# Nanobody design against a Bacteroidota gamma-glutamylcyclotransferase

One helical tyrosine on the target, a gamma-glutamylcyclotransferase from Bacteroidota, met all three binding loops (CDRs) of the starting nanobody. CDR2 also lay against a largely nonpolar helical patch, while CDR1 and CDR3 reached a stretch rich in acidic residues. All structures and binding outcomes described here were computed, and none was measured.

Target sequence: MELACRNLFVYGSLRSGFNNPAYAYISKYFTLVGHAFVKGKLYQLPQFPAGVPCDDNHLISGELYTIKVPAECSWAFAQLDDYEGVQAEEGEVPLYKRVLTTVQIEGKEEQAWIYWYNGSVENGVFIEGGDLLAYLTQNGQL

Starting nanobody: QVQLQESGGGLVQAGGSLRLSCAASGSTSSNAIMGWYRQAPGKQREFVAISFGSTTNYAGSVKGRFTISRDNAKNTVYLQMNSLEPEDTAVYYCNVLYRRIDYWGQGTQVTVSA

Here is the predicted structure of the unmutated complex.
Amino acid sequence: MELACRNLFVYGSLRSGFNNPAYAYISKYFTLVGHAFVKGKLYQLPQFPAGVPCDDNHLISGELYTIKVPAECSWAFAQLDDYEGVQAEEGEVPLYKRVLTTVQIEGKEEQAWIYWYNGSVENGVFIEGGDLLAYLTQNGQL
Amino acid sequence: QVQLQESGGGLVQAGGSLRLSCAASGSTSSNAIMGWYRQAPGKQREFVAISFGSTTNYAGSVKGRFTISRDNAKNTVYLQMNSLEPEDTAVYYCNVLYRRIDYWGQGTQVTVSA
Repeated sequence: MELACRNLFVYGSLRSGFNNPAYAYISKYFTLVGHAFVKGKLYQLPQFPAGVPCDDNHLISGELYTIKVPAECSWAFAQLDDYEGVQAEEGEVPLYKRVLTTVQIEGKEEQAWIYWYNGSVENGVFIEGGDLLAYLTQNGQL
Repeated sequence: QVQLQESGGGLVQAGGSLRLSCAASGSTSSNAIMGWYRQAPGKQREFVAISFGSTTNYAGSVKGRFTISRDNAKNTVYLQMNSLEPEDTAVYYCNVLYRRIDYWGQGTQVTVSA
């Protein structure tokens, strides 16, 4: 096994509930474990949401997933890394970074990979509740 | 920067078939999300099919009749459309989602006559 962890935390449009056709990728490789939280701040940028780590008590609400087939773990994350722009092409900077973090789920702590945004959130709208689905639903953007 | 070129649209009788092609150039990867959307006059653009790595997904209205495929060596995505119905008449747009940015082709008209 090449990766230290088989768990994925998803807080953006690839989590369930968005009617996103690309969710078929998540459901192919991963099993939903449950609703979960990580320490961080969530912002809505003009074109996409951005989660960033924080040292305070803010939480991002999302979903914890685990790989269905252990032998596919590295392949499944390699495809996500390309989607998230982790490997920058010449003339590009990484768009997101994949980092191992602690996830809170049902009163327990688990380790999971997360994709943290690698840019500035100064022009973003802070999502106070840290829940992208709730935010977009309340704003009529789903 | 990604540039997209669709081809393969046209006029076909109901029950017929068409194959759409979309060649992508510029910065892409074999794991980029590639897909097809369509827009009929006076309607919103709607999802038809996507390819994300080795995963595919289809709108319910086209499942079983349409097949998305890709040729990564040619950086091209295809939509094989079988058993076409007049309700499939629309402008079909190729879409690539790369590094969270959507890129769109100019569209190709598909017209299905009764």

That tyrosine was the target's Tyr83. Each mutant was made from the running best, initially the starting nanobody, and every swap was in the binder.

1. G53A and L97H were made together. In the binder, Gly53 of CDR2 had only grazed target Gln79, and Leu97 of CDR3 had rested on target Tyr83. The mutant scored above the starting design and became the running best. Ala53 lay against target Tyr25 and Gln79, while His97 made little contact with Tyr83. Binder Tyr98 gained a hydrogen bond to target Glu92, and binder Thr55 left target Ala24. The added methyl may have filled a small gap, but neither swap was tested alone.

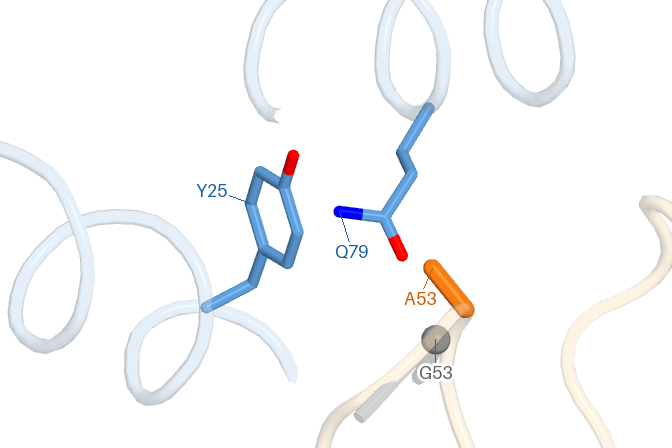
G53A is shown with target Tyr25 and Gln79, with the old side chain in gray, the new one in orange and target residues in blue. These views use one predicted model apiece and draw its polar contacts as dashes; a bond that most other predictions lack is treated as absent in the text.

2. N31K changed a CDR1 asparagine that touched target Asp82 and hydrogen-bonded to its backbone. This scored below the running best. The lysine stayed against Asp82, bonded to the backbone of target Gln87 and formed a salt bridge with target Glu89. Binder Thr55 regained target Ala24, but binder Ala53 lost target Tyr25, which may have offset the gains in this setting.

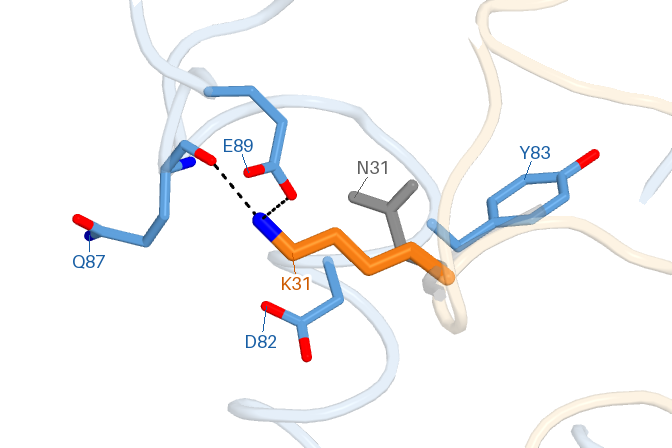
N31K is shown with target Asp82, Tyr83, Gln87 and Glu89.

3. Y98H replaced the CDR3 tyrosine that hydrogen-bonded to target Glu92. The mutant scored below the running best. Histidine found no stable partner on the target, probably because it was too short to stand in for the tyrosine hydroxyl.

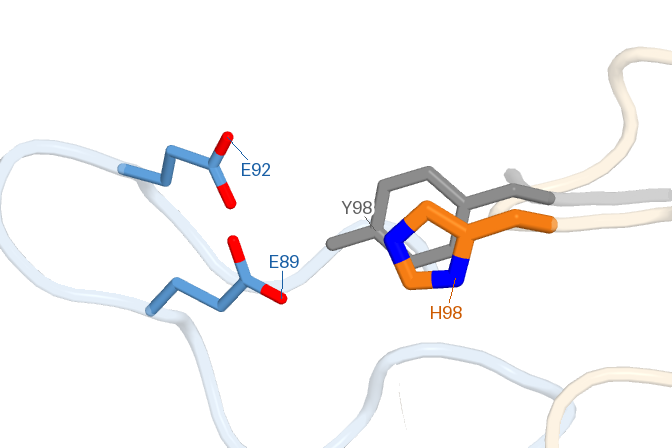
Y98H appears beside target Glu89 and Glu92.

4. S29A and Y98F removed two binder hydroxyls. Ser29 in CDR1 had touched target Glu89, and Tyr98 had bonded to target Glu92. Together they scored far below the running best, and the nanobody could not be placed reliably on the target. Phenylalanine cannot make the tyrosine's hydrogen bond, a plausible cause, though either swap could have contributed.

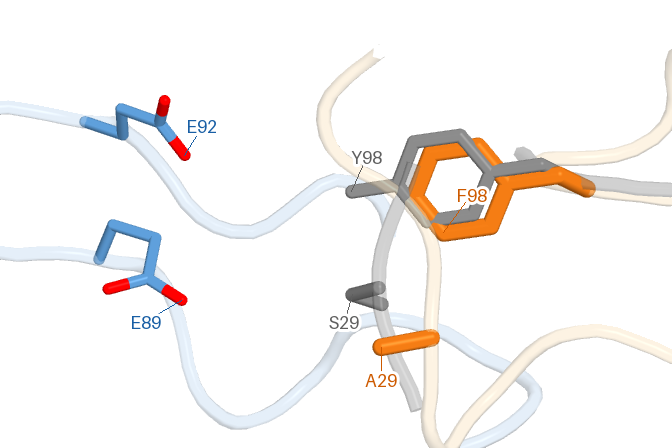
Y98F and S29A are shown with target Glu89 and Glu92.

5. T55L put leucine where a CDR2 threonine had rested against target Tyr25 and Lys28. It scored far below the running best. No dependable complex emerged, so contacts could not explain the drop. Leucine may have been too long for the space beside the helix.

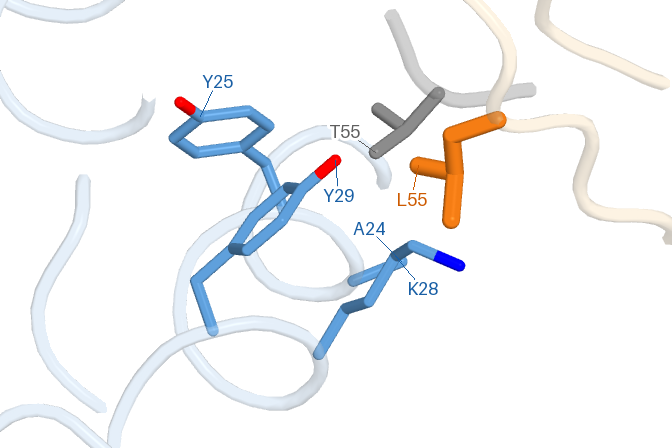
T55L is drawn with target Ala24, Tyr25, Lys28 and Tyr29.

6. S54A altered a CDR2 serine that hydrogen-bonded to target Tyr29 and Gln79 and also held Gln79 through its backbone. The result scored far below the running best. Alanine touched target Trp75 but kept none of those bonds, which suggested that the position needed a polar group. Binder Phe52 also lost target Ala22, and binder Tyr98 lost target Glu92.

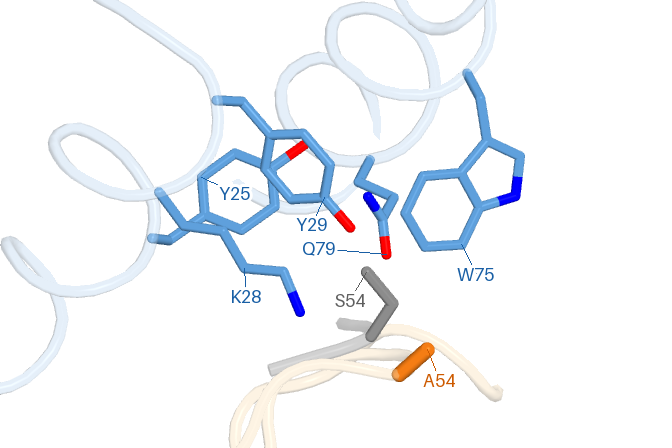
S54A appears among target Tyr25, Lys28, Tyr29, Trp75 and Gln79.

7. S54E exchanged the same serine, the partner of target Tyr29 and Gln79, for glutamate. This mutant also scored far below the running best. Glutamate merely brushed target Lys28, and although binder Thr55 gained target Ala24, binder Phe52 and Ile101 lost target Ala22 and Gln47, respectively. Polarity alone seemed insufficient, perhaps because the long side chain overshot the serine's partners.

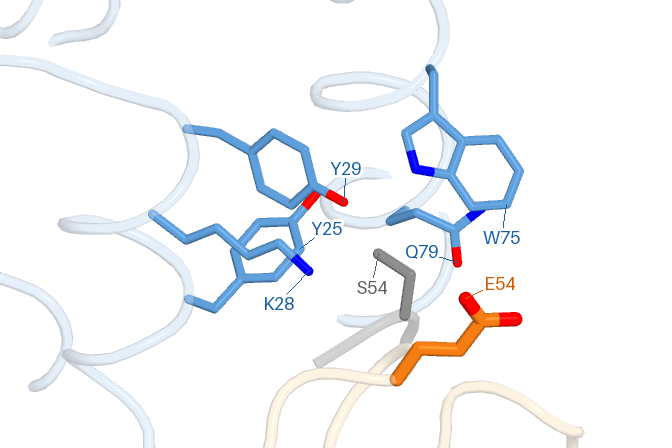
S54E is shown with target Tyr25, Lys28, Tyr29, Trp75 and Gln79.

8. S54G and R99F changed two loops at once. Binder Ser54 had bonded to target Tyr29 and Gln79. In CDR3, Arg99 had formed a salt bridge with target Glu92, touched target Leu95 and bonded to the backbone of target Val93. The pair scored far below the running best and left the nanobody's placement uncertain. Both swaps removed hydrogen-bonding groups, and their effects could not be separated.

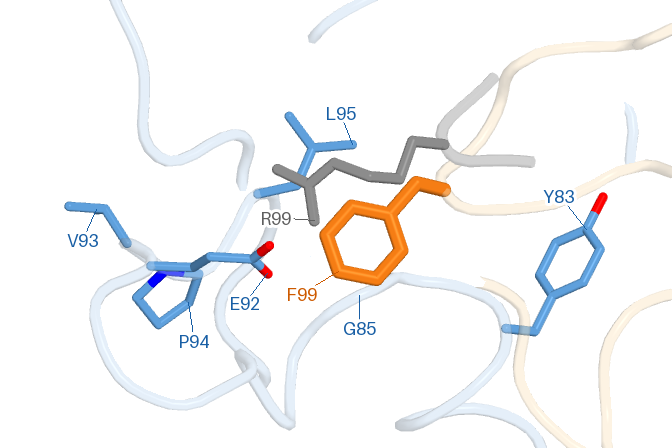
R99F is drawn with target Tyr83, Gly85, Glu92, Val93, Pro94 and Leu95.

9. I33F enlarged a CDR1 isoleucine that lay against target Tyr83. It scored far below the running best. The ring kept Tyr83 and reached target Ala22 and Tyr25, and CDR1 gained hydrogen bonds to target Gln79 and Asp82. However, binder Phe52 lost Ala22, binder Ala53 lost Tyr25, and binder Ser54 lost its backbone bond to Gln79. The ring probably competed for surface that CDR2 already covered.

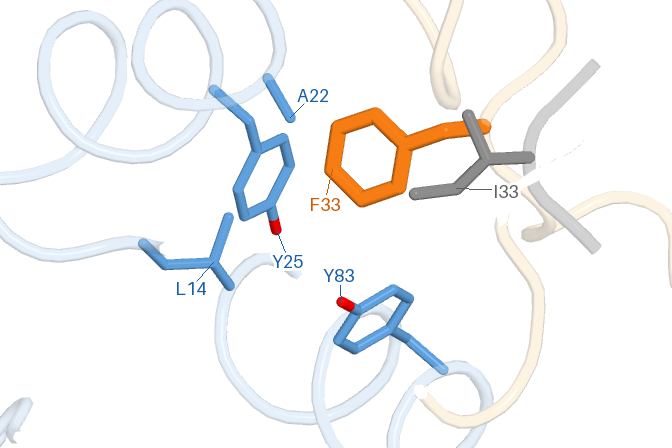
I33F appears with target Leu14, Ala22, Tyr25 and Tyr83.

10. R99T shortened the CDR3 side chain that engaged target Glu92, Val93 and Leu95. The mutant scored far below the running best. Threonine retained only Leu95, while binder Tyr98 lost its bond to Glu92 and binder Ser54 lost its bonds to target Gln79. This target loop apparently called for arginine's reach and positive charge.

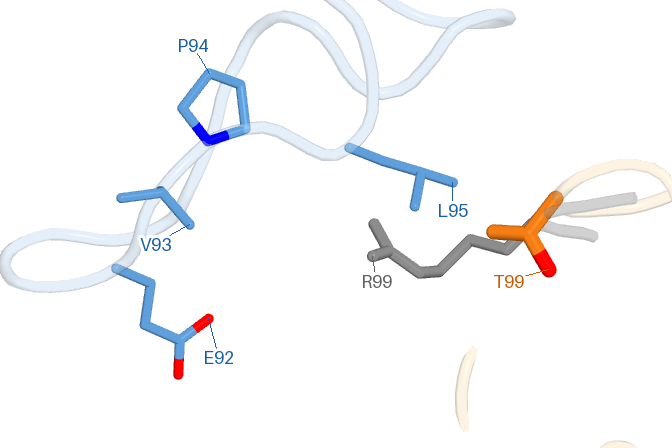
R99T is shown beside target Glu92, Val93, Pro94 and Leu95.

11. S54K introduced a positive charge in place of the serine bonded to target Tyr29 and Gln79. This scored far below the running best. Lysine lay against target Trp75 and made a backbone hydrogen bond to target Lys28, but the serine's bonds vanished, as did binder contacts from Phe52, Tyr98 and Ile101. Its length was a likely problem, possibly compounded by repulsion from target Lys28.

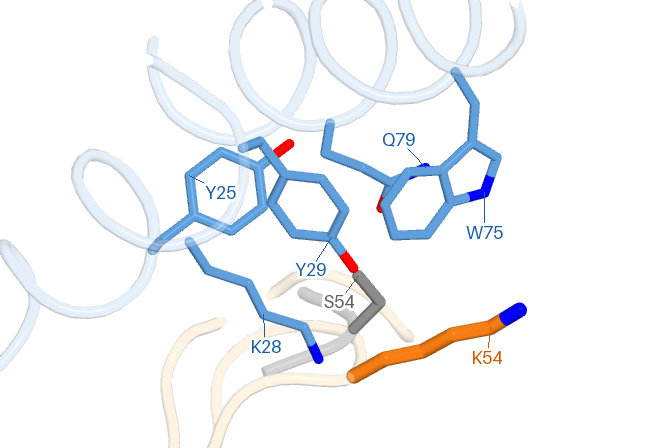
S54K is drawn among target Tyr25, Lys28, Tyr29, Trp75 and Gln79.

12. R100I replaced a CDR3 arginine that sat among target Phe48, Tyr83 and Tyr96 and formed a salt bridge with target Glu84. Scoring far below the running best, the mutant gave no trustworthy structure of the complex. An aromatic pocket with an acid suits a long cation, and isoleucine presumably lacked the necessary charge and reach.

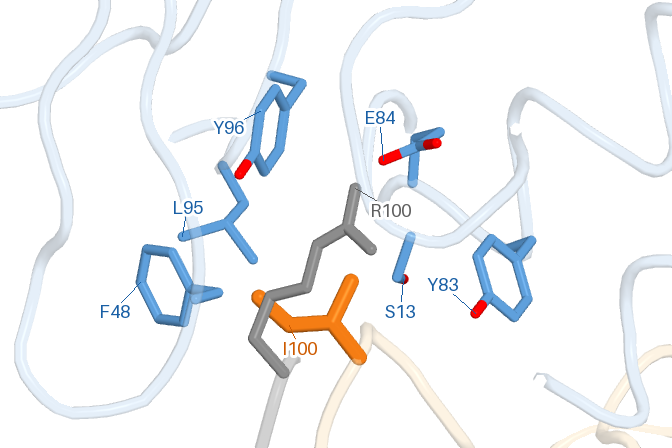
R100I appears with target Phe48, Tyr83, Glu84, Leu95 and Tyr96.

13. A53T added a branch and a hydroxyl to the CDR2 alanine touching target Tyr25 and Gln79. The swap scored far below the running best. Threonine hydrogen-bonded to Gln79 but left Tyr25, while binder Ser54 lost its own bonds to Gln79 and binder Phe52 lost target Ala22. The extra bulk seemed to unsettle both neighbors.

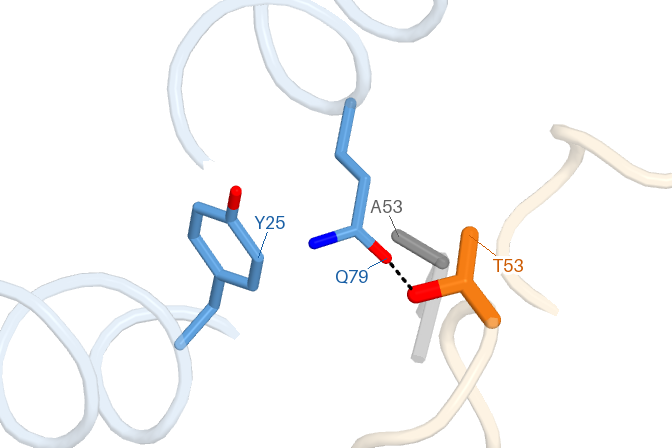
A53T is shown with target Tyr25 and Gln79.

14. N57D converted a CDR2 amide to an acid. The asparagine had touched target Ala24 and hydrogen-bonded to the backbone of target Pro21. The mutant scored far below the running best. Aspartate kept Ala24 but lost the bond, with no other contact changes. The likely reason was that a backbone carbonyl needs a hydrogen-bond donor, which a carboxylate lacks.

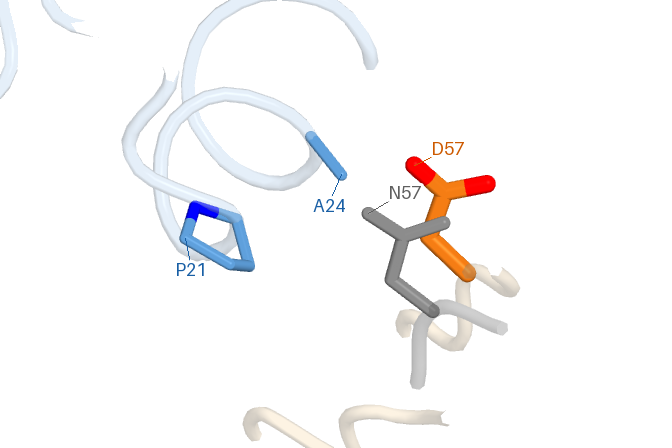
N57D is drawn beside target Pro21 and Ala24.

15. T55V exchanged a hydroxyl for a methyl on the CDR2 threonine touching target Tyr25 and Lys28. It scored above the running best and was carried forward. Valine kept both contacts and added target Ala24, although binder Ser54 lost its backbone bond to target Gln79. Unlike leucine, valine preserved threonine's compact, branched shape, which probably let it present more nonpolar surface without crowding.

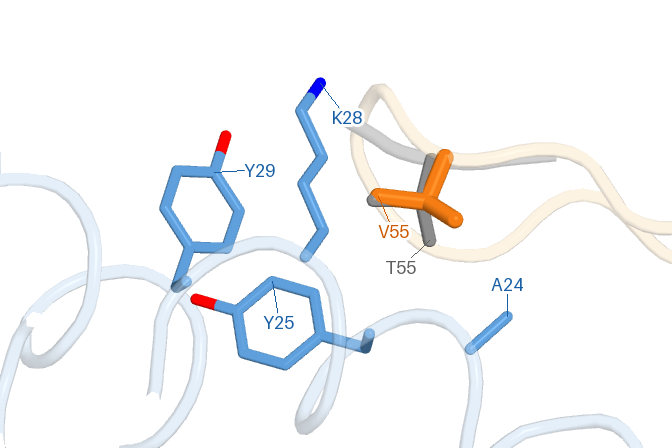
T55V appears with target Ala24, Tyr25, Lys28 and Tyr29.

16. S54D replaced the CDR2 serine, which by now hydrogen-bonded only to target Tyr29. The mutant scored above the running best and took its place. Aspartate formed a salt bridge with target Lys28, hydrogen-bonded to target Tyr29 and Trp75, and restored the backbone bond to target Gln79. A short acceptor apparently fitted where alanine offered no polar group and glutamate and lysine were too long. Only aspartate was tested beside binder Val55, which may also have helped.

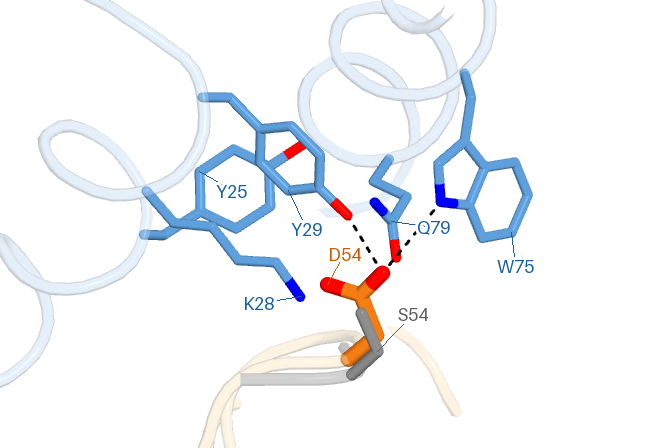
S54D is shown among target Tyr25, Lys28, Tyr29, Trp75 and Gln79.

17. N31K was repeated in a binder now carrying Asp54 and Val55. The asparagine still touched target Asp82 and bonded to its backbone. This time the swap scored above the running best and was kept. Lysine again engaged target Asp82, Gln87 and Glu89, now lying against Glu89 as well as pairing with its charge. Binder Ala53 kept target Tyr25, and binder Asp54 gained a side-chain bond to target Gln79. The revised CDR2 may have held its position well enough for the salt bridge to pay off.

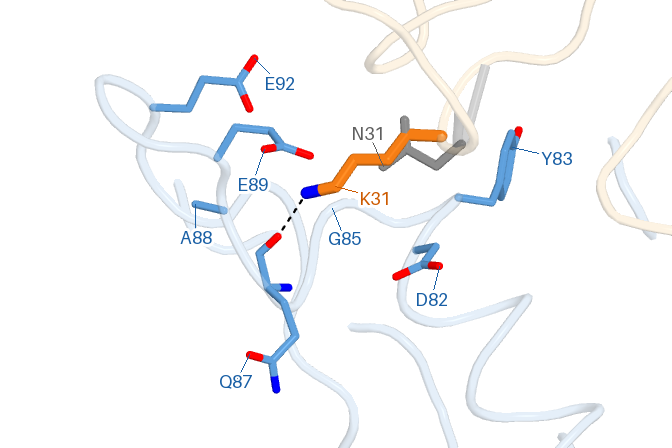
N31K is drawn with target Asp82, Tyr83, Gln87, Glu89 and Glu92.

18. R100F put a ring in place of the CDR3 arginine, which touched target Phe48, Tyr83 and Tyr96, hydrogen-bonded to both tyrosines and paired with target Glu84. The mutant scored far below the running best. Phenylalanine touched all of these and target Leu95, but made no polar bonds. Binder His97 and Asp54 also lost hydrogen bonds, and binder Phe52 left target Leu14. Together with R100I, this suggested that nonpolar bulk could not replace arginine's charge and donors.

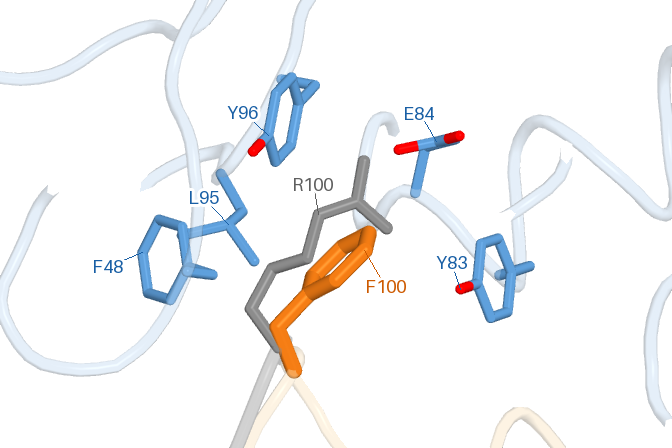
R100F appears among target Phe48, Tyr83, Glu84, Leu95 and Tyr96.

The best design overall was mutant 17, carrying N31K, G53A, S54D, T55V and L97H. It scored far above the starting nanobody, and its interface was predicted with confidence.

Final nanobody: QVQLQESGGGLVQAGGSLRLSCAASGSTSSKAIMGWYRQAPGKQREFVAISFADVTNYAGSVKGRFTISRDNAKNTVYLQMNSLEPEDTAVYYCNVHYRRIDYWGQGTQVTVSA

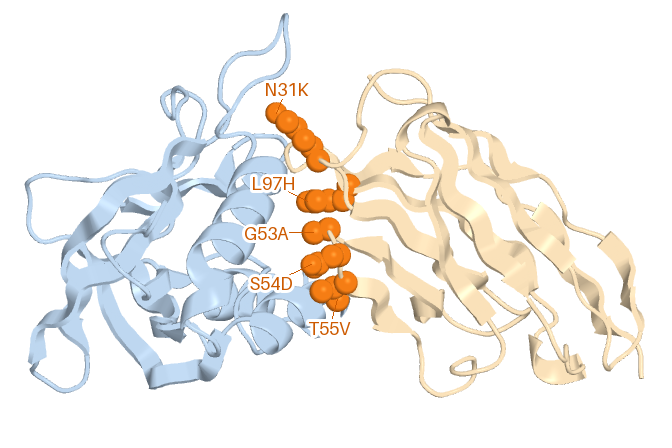
The whole final complex is shown with the target in pale blue, the binder in pale orange and the side chains that differ from the start as orange spheres.

Along the target's acidic stretch, the predictions favored long, positive binder side chains: Arg100 in the aromatic pocket at target Glu84, Arg99 at target Glu92 and, once CDR2 had changed, Lys31 at target Glu89. They also favored keeping binder Tyr98 as a donor to Glu92. Target Tyr83 was further enclosed by binder Ile33, Phe52 and His97, though the last two were never varied alone.

Against the helical patch, the predictions favored a compact CDR2: a small Ala53, a short acidic Asp54 facing target Lys28 and Tyr29, a nonpolar Val55, and Asn57 as a donor to the backbone of target Pro21. They disfavored extra bulk at binder positions 33, 53 and 55, long or nonpolar side chains at 54, an acid at 57, and uncharged replacements for either CDR3 arginine.